# Editing a helical minibinder against an Hsp20 family protein

A valine sits in the middle of this site, a small hydrophobic spot on a β-sheet otherwise crowded with aspartates and glutamates. The target is an Hsp20/alpha crystallin family protein from Halobacteriales, possibly just one domain of it, and the binder is a 68-residue helical design. All structures and binding outcomes here come from computation, not measurement.

Target sequence: MDATHDADELDVSRSEHDDGWTVAVDLHPVDDDAVTVELLGDTAVVAVDTALYHTEYDVSLPAADGTASLNNGVLVVSGDA

Starting binder: SRRLRRAIRRIKERILRPIRRALMRRIDAFRRRVRRAGASGRLQAQAKQIGIQLVKAYFRLRARVLAD

Folding the sequences together gives this model.
Amino acid sequence: MDATHDADELDVSRSEHDDGWTVAVDLHPVDDDAVTVELLGDTAVVAVDTALYHTEYDVSLPAADGTASLNNGVLVVSGDA
Amino acid sequence: SRRLRRAIRRIKERILRPIRRALMRRIDAFRRRVRRAGASGRLQAQAKQIGIQLVKAYFRLRARVLAD
Repeated sequence: MDATHDADELDVSRSEHDDGWTVAVDLHPVDDDAVTVELLGDTAVVAVDTALYHTEYDVSLPAADGTASLNNGVLVVSGDA
Repeated sequence: SRRLRRAIRRIKERILRPIRRALMRRIDAFRRRVRRAGASGRLQAQAKQIGIQLVKAYFRLRARVLAD
């Protein structure tokens, strides 16, 4: 099943487990250089800024104090339980 | 040229970095002050939303600075 589109805007996958949580945002084909992220408590504030458009998103997280990484158009925020 | 554009972008990012750091420090200090004052969960949520709006304003500034 192609899950590249949810709720009109972002393809978000969420997982919680005994030792932590993971939130993955599939931004493909957006270039990593076009993505900016700031973590503010339990919200990831994400901007996509390309030559064609600028868009901002609020991504809810299960908890505060996560760590964000971005690779090949996938933003991953993860944290401990 | 591609090399020059990349060099200019790196200079712009170096200028933006202290602005981002100062903003994030001020947001954190503001939210801590609201919590320490015994603010309700609703007031803490409002403080969080103000912080989110400020981050978005920084993102728009960043986009304008980096545009070329």

That valine is the target's Val45. Binder helix 2 lies across it and the neighboring strands, while helix 1 meets the target's Glu38 and Leu40. Each mutant is made from, and compared with, the parent sequence, meaning the best design so far.

## 1. R60N

R60N is likely to be strongly detrimental to binding, relative to the parent sequence. Binder Arg60, on helix 2, forms a salt bridge with target Glu56. The shorter, neutral asparagine manages only a hydrogen bond to it, which suggests that this acidic spot wants a full positive charge.

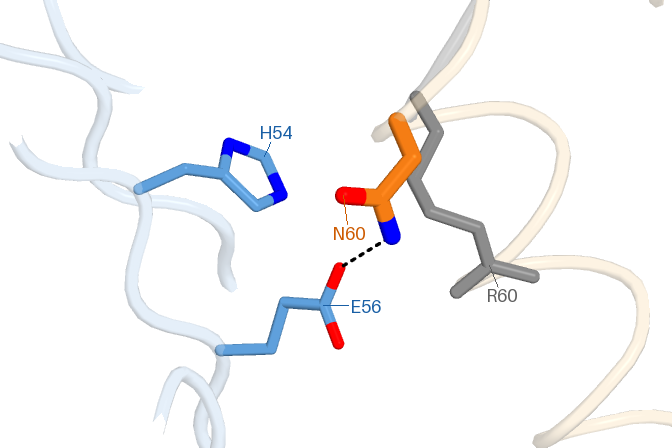
R60N near target His54 and Glu56, with the old side chain in gray, the new one in orange and target residues in blue. In every panel, a dashed line is a polar contact in that particular model; the text follows the consensus of the predictions, so the two can differ.

## 2. K48E + K56L

Bearing K48E + K56L, the binder is predicted to bind far less strongly, and it has no reliable placement on the target. Both lysines are on helix 2, where Lys48 pairs with target Asp42 and Lys56 with target Asp58. The edits remove both positive partners and put an acid beside Asp42. Either could be responsible.

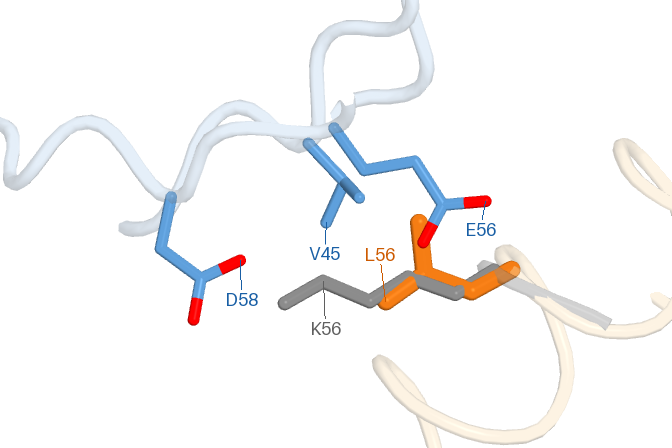
K56L, laid onto the earlier pose, near target Val45, Glu56 and Asp58.

## 3. K56R

The predicted outcome of K56R for target engagement is essentially no change. Arginine keeps the salt bridge to target Asp58 and adds one to target Glu56, but gives up lysine's contact with target Val45. Either long, basic side chain seems to serve here. The parent sequence keeps lysine.

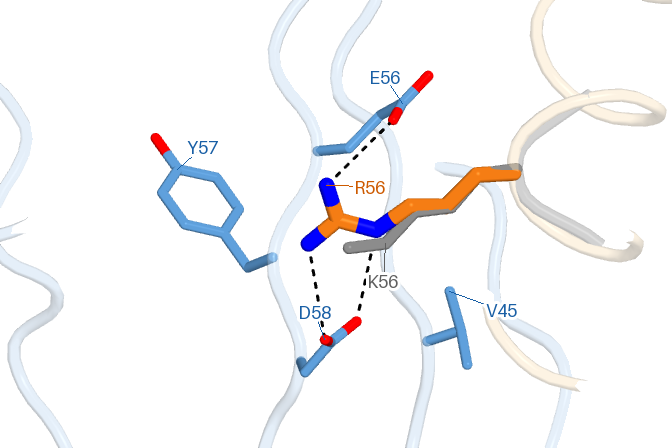
K56R among target Val45, Glu56, Tyr57 and Asp58.

## 4. I52T + V55P

The I52T + V55P mutant loses a great deal of predicted affinity and finds no dependable pose. In the parent sequence, Ile52 and Val55 both cover target Val45 from helix 2. Threonine offers less hydrophobic surface, and proline lacks the backbone NH that a helix needs, so both are plausible culprits.

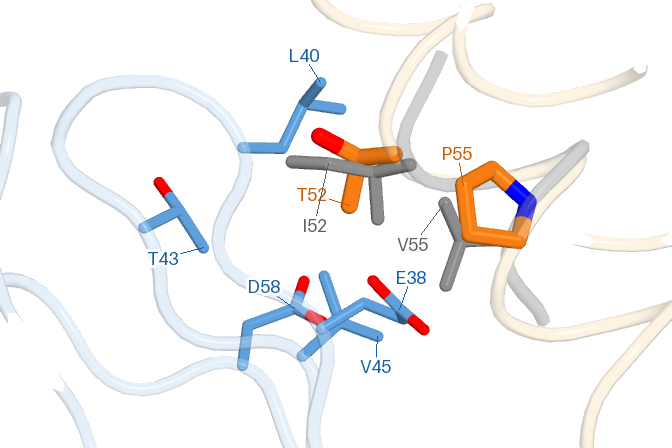
I52T + V55P, laid onto the earlier pose, near target Glu38, Leu40, Thr43 and Val45.

## 5. D28R

D28R is likely to be beneficial for binding. Binder Asp28, on helix 1, only grazes target Leu40, whereas arginine reaches far enough to hydrogen-bond to the backbone of target Leu39. Trading a negative charge for a positive one probably also helps against so acidic a surface. This mutant becomes the parent sequence.

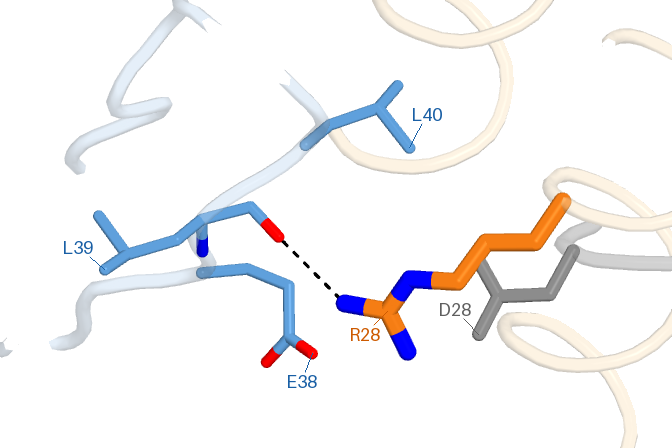
D28R beside target Glu38, Leu39 and Leu40.

## 6. R62E

With R62E, the binder is expected to bind less strongly. Arg62, on helix 2, donates a hydrogen bond to target Thr36. Glutamate hardly reaches that threonine and brings negative charge to an acidic target. A new hydrogen bond from binder Arg20 to the backbone of target Val37 evidently does not compensate.

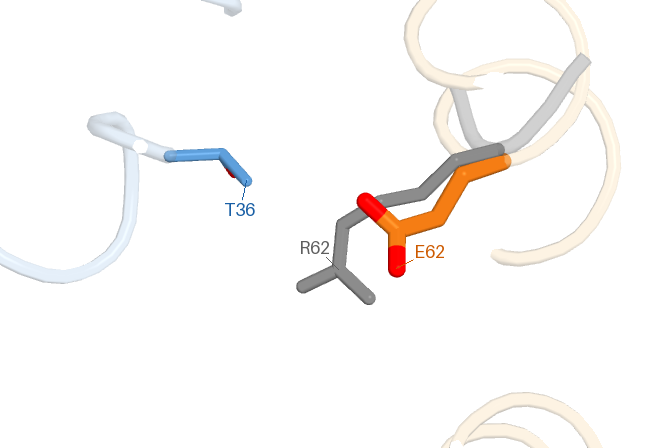
R62E next to target Thr36.

## 7. R20F

For R20F, the computed outcome is a large loss. Binder Arg20, on helix 1, forms a salt bridge with target Glu38. Phenylalanine can lean against the glutamate but cannot balance its charge. Binder Phe59 also loses touch with target Val37, Glu38 and Val46, so the salt bridge may help seat the neighboring helix too.

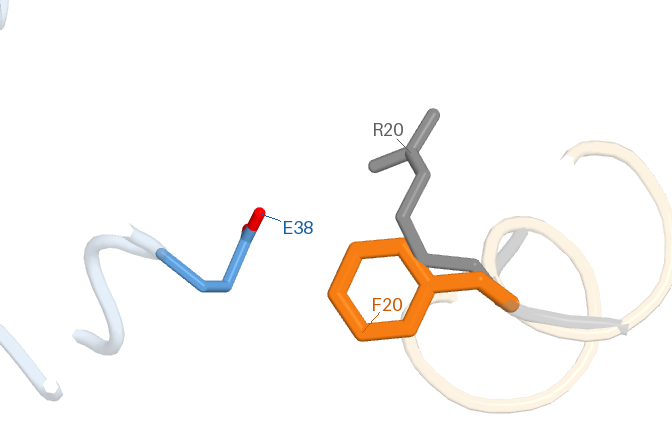
R20F against target Glu38.

## 8. R62H

The R62H mutant loses predicted affinity. Like glutamate, histidine only brushes target Thr36, and the hydrogen bond disappears. New contacts from binder Arg20 to target Val37 and binder Ala63 to target Asp49 do not rescue it. Histidine is mostly neutral, so repulsion alone is unlikely to explain both results at this position. Arginine's reach or positive charge probably matters.

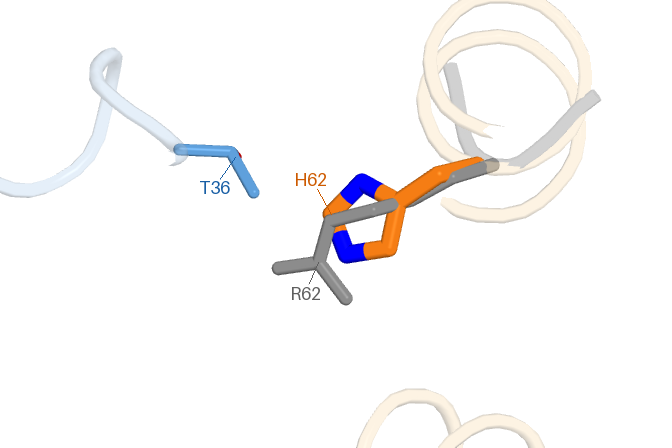
R62H next to target Thr36.

## 9. I52Y

I52Y is likely to be very detrimental to binding, and the complex can no longer be modelled with confidence. Binder Ile52 normally nestles against target Thr43 and Val45. A tyrosine ring is probably too bulky for that spot, where helix 2 lies close to the sheet.

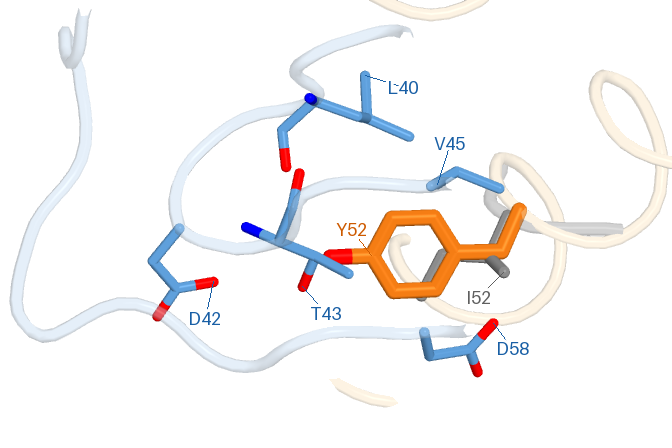
I52Y, laid onto the earlier pose, near target Asp42, Thr43, Val45 and Asp58.

## 10. F59P

Carrying F59P, the binder is predicted to bind much more weakly, with no convincing pose. Binder Phe59 spreads over two target strands, from Thr36 to Glu38 and from Val45 to Ala47. Proline removes most of that covering surface and probably distorts helix 2 as well.

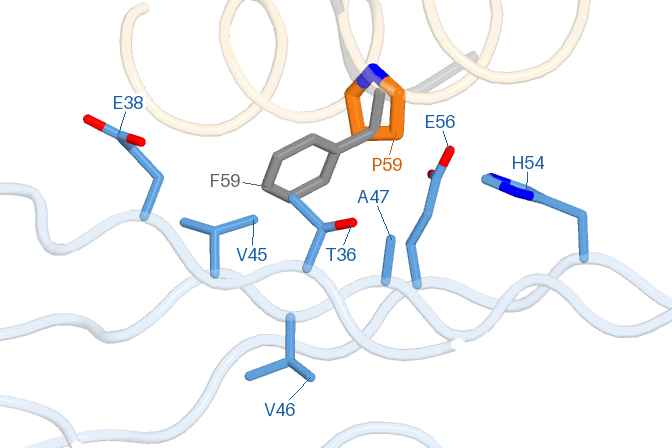
F59P, laid onto the earlier pose, near target Thr36, Glu38, Val45 and Ala47.

## 11. A57Q + F59L

The predicted outcome of A57Q + F59L is an improvement. Binder position 57, on helix 2, has no lasting target contact as either alanine or glutamine. Leu59 covers a smaller patch than phenylalanine, just target Thr36, Val45 and Ala47. Binder Met24 also lets go of target Glu38, Ile52 of target Val45, and Arg62 of target Thr36.

The contacts do not explain the gain, and this mutant alone cannot assign it to either edit. Both enter the parent sequence.

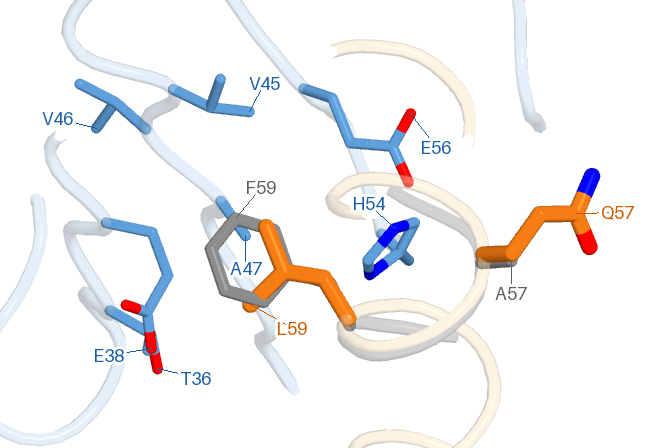
A57Q + F59L, with target Thr36, Glu38, Val45 and Ala47.

## 12. L59F

The L59F mutant loses modelled affinity. Phenylalanine regains its wide footprint, including target Val37, Glu38 and Val46, and several contacts return elsewhere. Since Gln57 stays, this reversal isolates position 59 and shows that leucine is preferred in this background. Perhaps it fits the sheet more comfortably than a rigid ring. More contacts need not mean a better design.

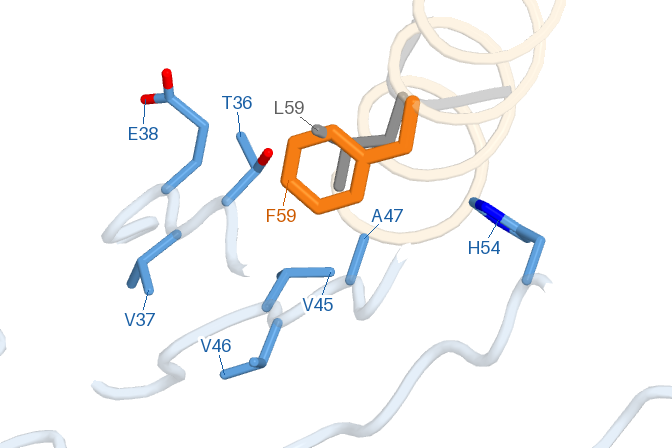
L59F over target Thr36, Val37, Glu38, Val45, Val46 and Ala47.

## 13. M24Y + L59F

M24Y + L59F is likely to be highly detrimental to binding, and the binder's placement becomes uncertain. Met24, on helix 1, rests against target Leu40 in the parent sequence. L59F alone is a milder setback, so the tyrosine appears to add to the damage, perhaps because two rings are hard to accommodate together.

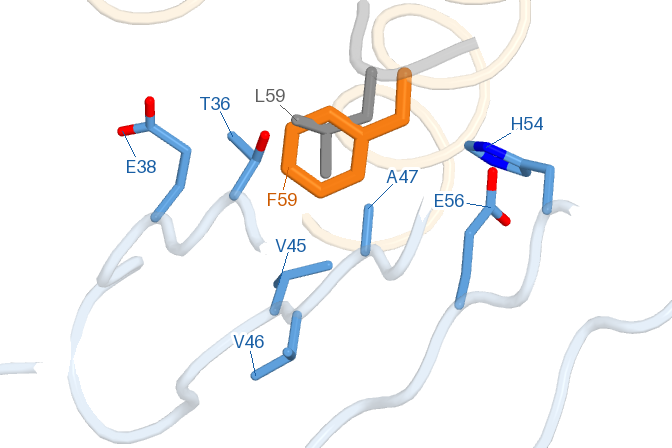
The L59F edit of this pair, near target Thr36, Glu38, Val45 and Ala47.

## 14. M24E

With M24E, the binder is expected to bind far less strongly. Glutamate loses methionine's contact with target Leu40 and finds no stable partner, and binder Arg28 loses its hydrogen bond to target Leu39. An acid is presumably a poor match for both the hydrophobic Leu40 and the nearby target Glu38.

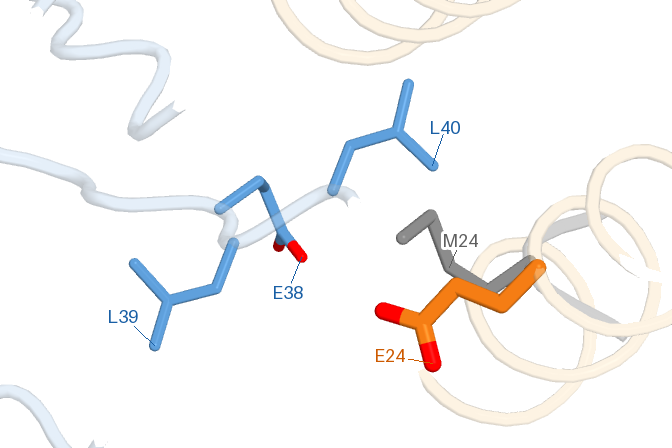
M24E near target Glu38, Leu39 and Leu40.

## 15. K48R

For K48R, the computed outcome is a loss. Binder Lys48 forms a salt bridge with target Asp42, and arginine keeps it while adding a hydrogen bond to target Thr43. The contacts give no reason for the decline. A swap tolerated at binder position 56 does not necessarily transfer to another lysine.

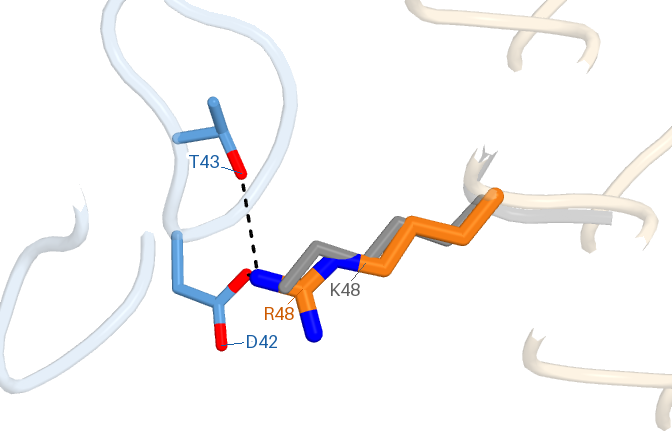
K48R beside target Asp42 and Thr43.

## 16. M24Y

The M24Y mutant loses predicted affinity, though less than it does alongside L59F. Tyrosine still lies against target Leu40 and adds a hydrogen bond to target Glu38. As with M24E, however, binder Arg28 lets go of the target's Leu39 backbone. Flexible, uncharged methionine may be better at leaving that neighboring bond undisturbed.

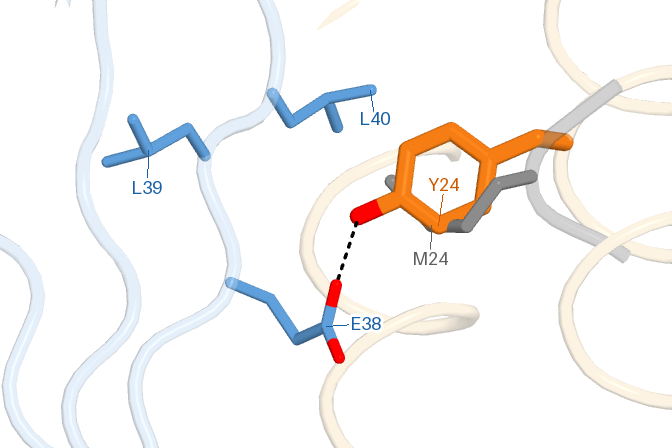
M24Y near target Glu38, Leu39 and Leu40.

## 17. R28W

R28W is likely to be detrimental to binding. Tryptophan settles against target Leu40 and Gly41, but the hydrogen bond to the target's Leu39 backbone is gone, as is binder Met24's contact with Leu40. Having outperformed both aspartate and tryptophan, arginine seems to suit this strand edge as a long, positively charged donor.

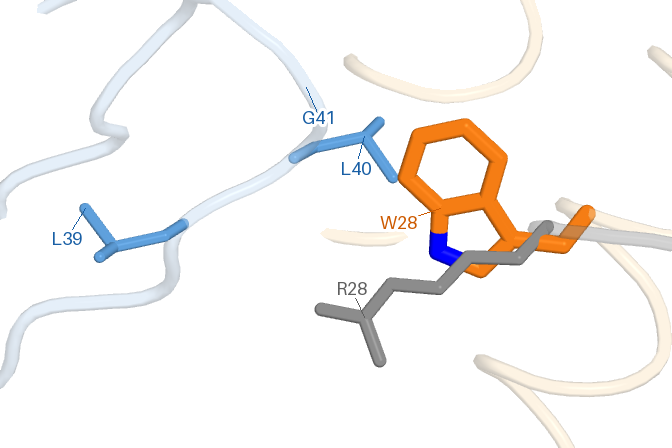
R28W against target Leu39, Leu40 and Gly41.

## 18. M24P + A63N

Bearing M24P + A63N, the binder is predicted to bind far more weakly and has no trustworthy pose. Binder Ala63, on helix 2, only skims target Asp49 and His54. Proline replaces the methionine beside target Leu40 and may kink helix 1, making it the likelier cause, but neither edit is tested alone.

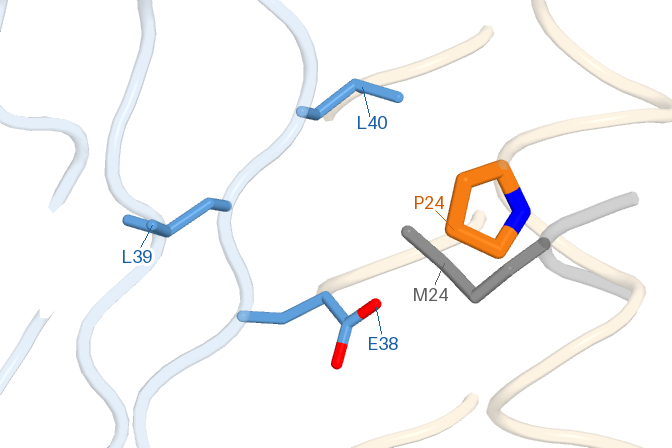
M24P, laid near target Glu38, Leu39 and Leu40.

## 19. V55I

The predicted outcome of V55I is an improvement. Binder Val55 touches target Glu38 and Val45, and isoleucine keeps both while extending to target Leu40. Binder Arg31 now meets Leu40 as Met24 leaves it, and binder Lys48 regains its hydrogen bond to target Thr43. The extra carbon plausibly fills a gap between the target's two hydrophobic side chains. This edit is carried forward.

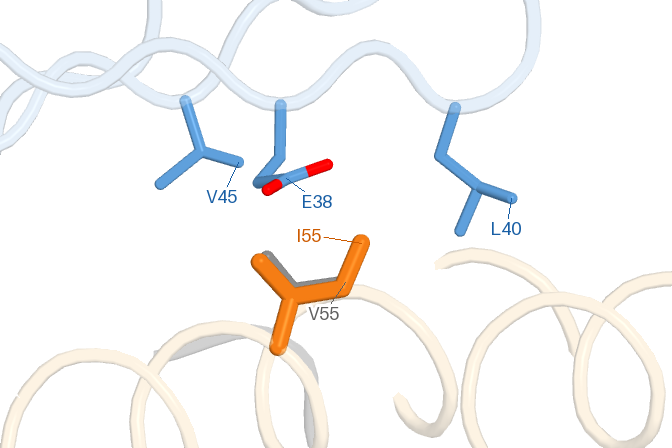
V55I among target Glu38, Leu40 and Val45.

## What this target wants from a binder

The best design carries D28R + V55I + A57Q + F59L. It is predicted to bind far better than the starting binder, with a confidently modelled interface.

Final binder: SRRLRRAIRRIKERILRPIRRALMRRIRAFRRRVRRAGASGRLQAQAKQIGIQLIKQYLRLRARVLAD

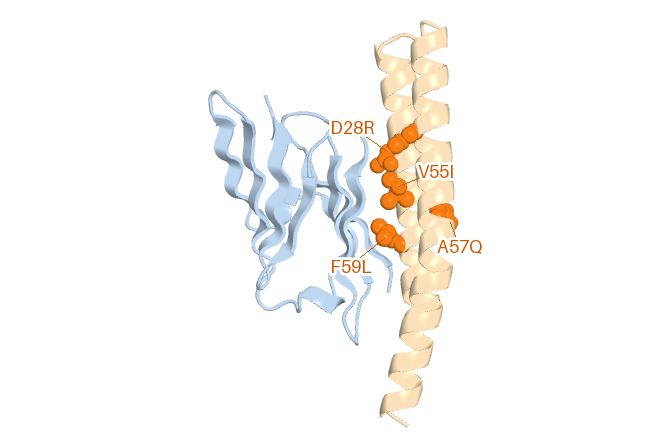
The final complex, with the target in pale blue, the binder in pale orange and side chains that differ from the start as orange spheres.

The predictions favor a core of medium-sized aliphatic side chains. Binder Ile52, Ile55 and Leu59 surround target Val45, while Ile27 and Ile55 cover target Leu40. Fit appears to matter more than bulk, since isoleucine beats valine at 55, but aromatic rings do worse at 52 and 59.

Around that core, they favor positive charges facing the target's acids: Arg20 for Glu38, Lys48 for Asp42, lysine or arginine at 56 for Asp58, and Arg60 for Glu56. Binder Arg28 adds a hydrogen bond to the target's Leu39 backbone. Met24 and Arg62 beat the replacements tried, although neither holds a steady contact in the final model. Gln57 has no demonstrated role of its own.

The predictions disfavor acidic side chains on the binding face, neutral replacements for the salt-bridging arginines, arginine at 48, and aromatic rings at 20, 24 and 28. Every mutant that introduces a proline into either interface helix also fares far worse.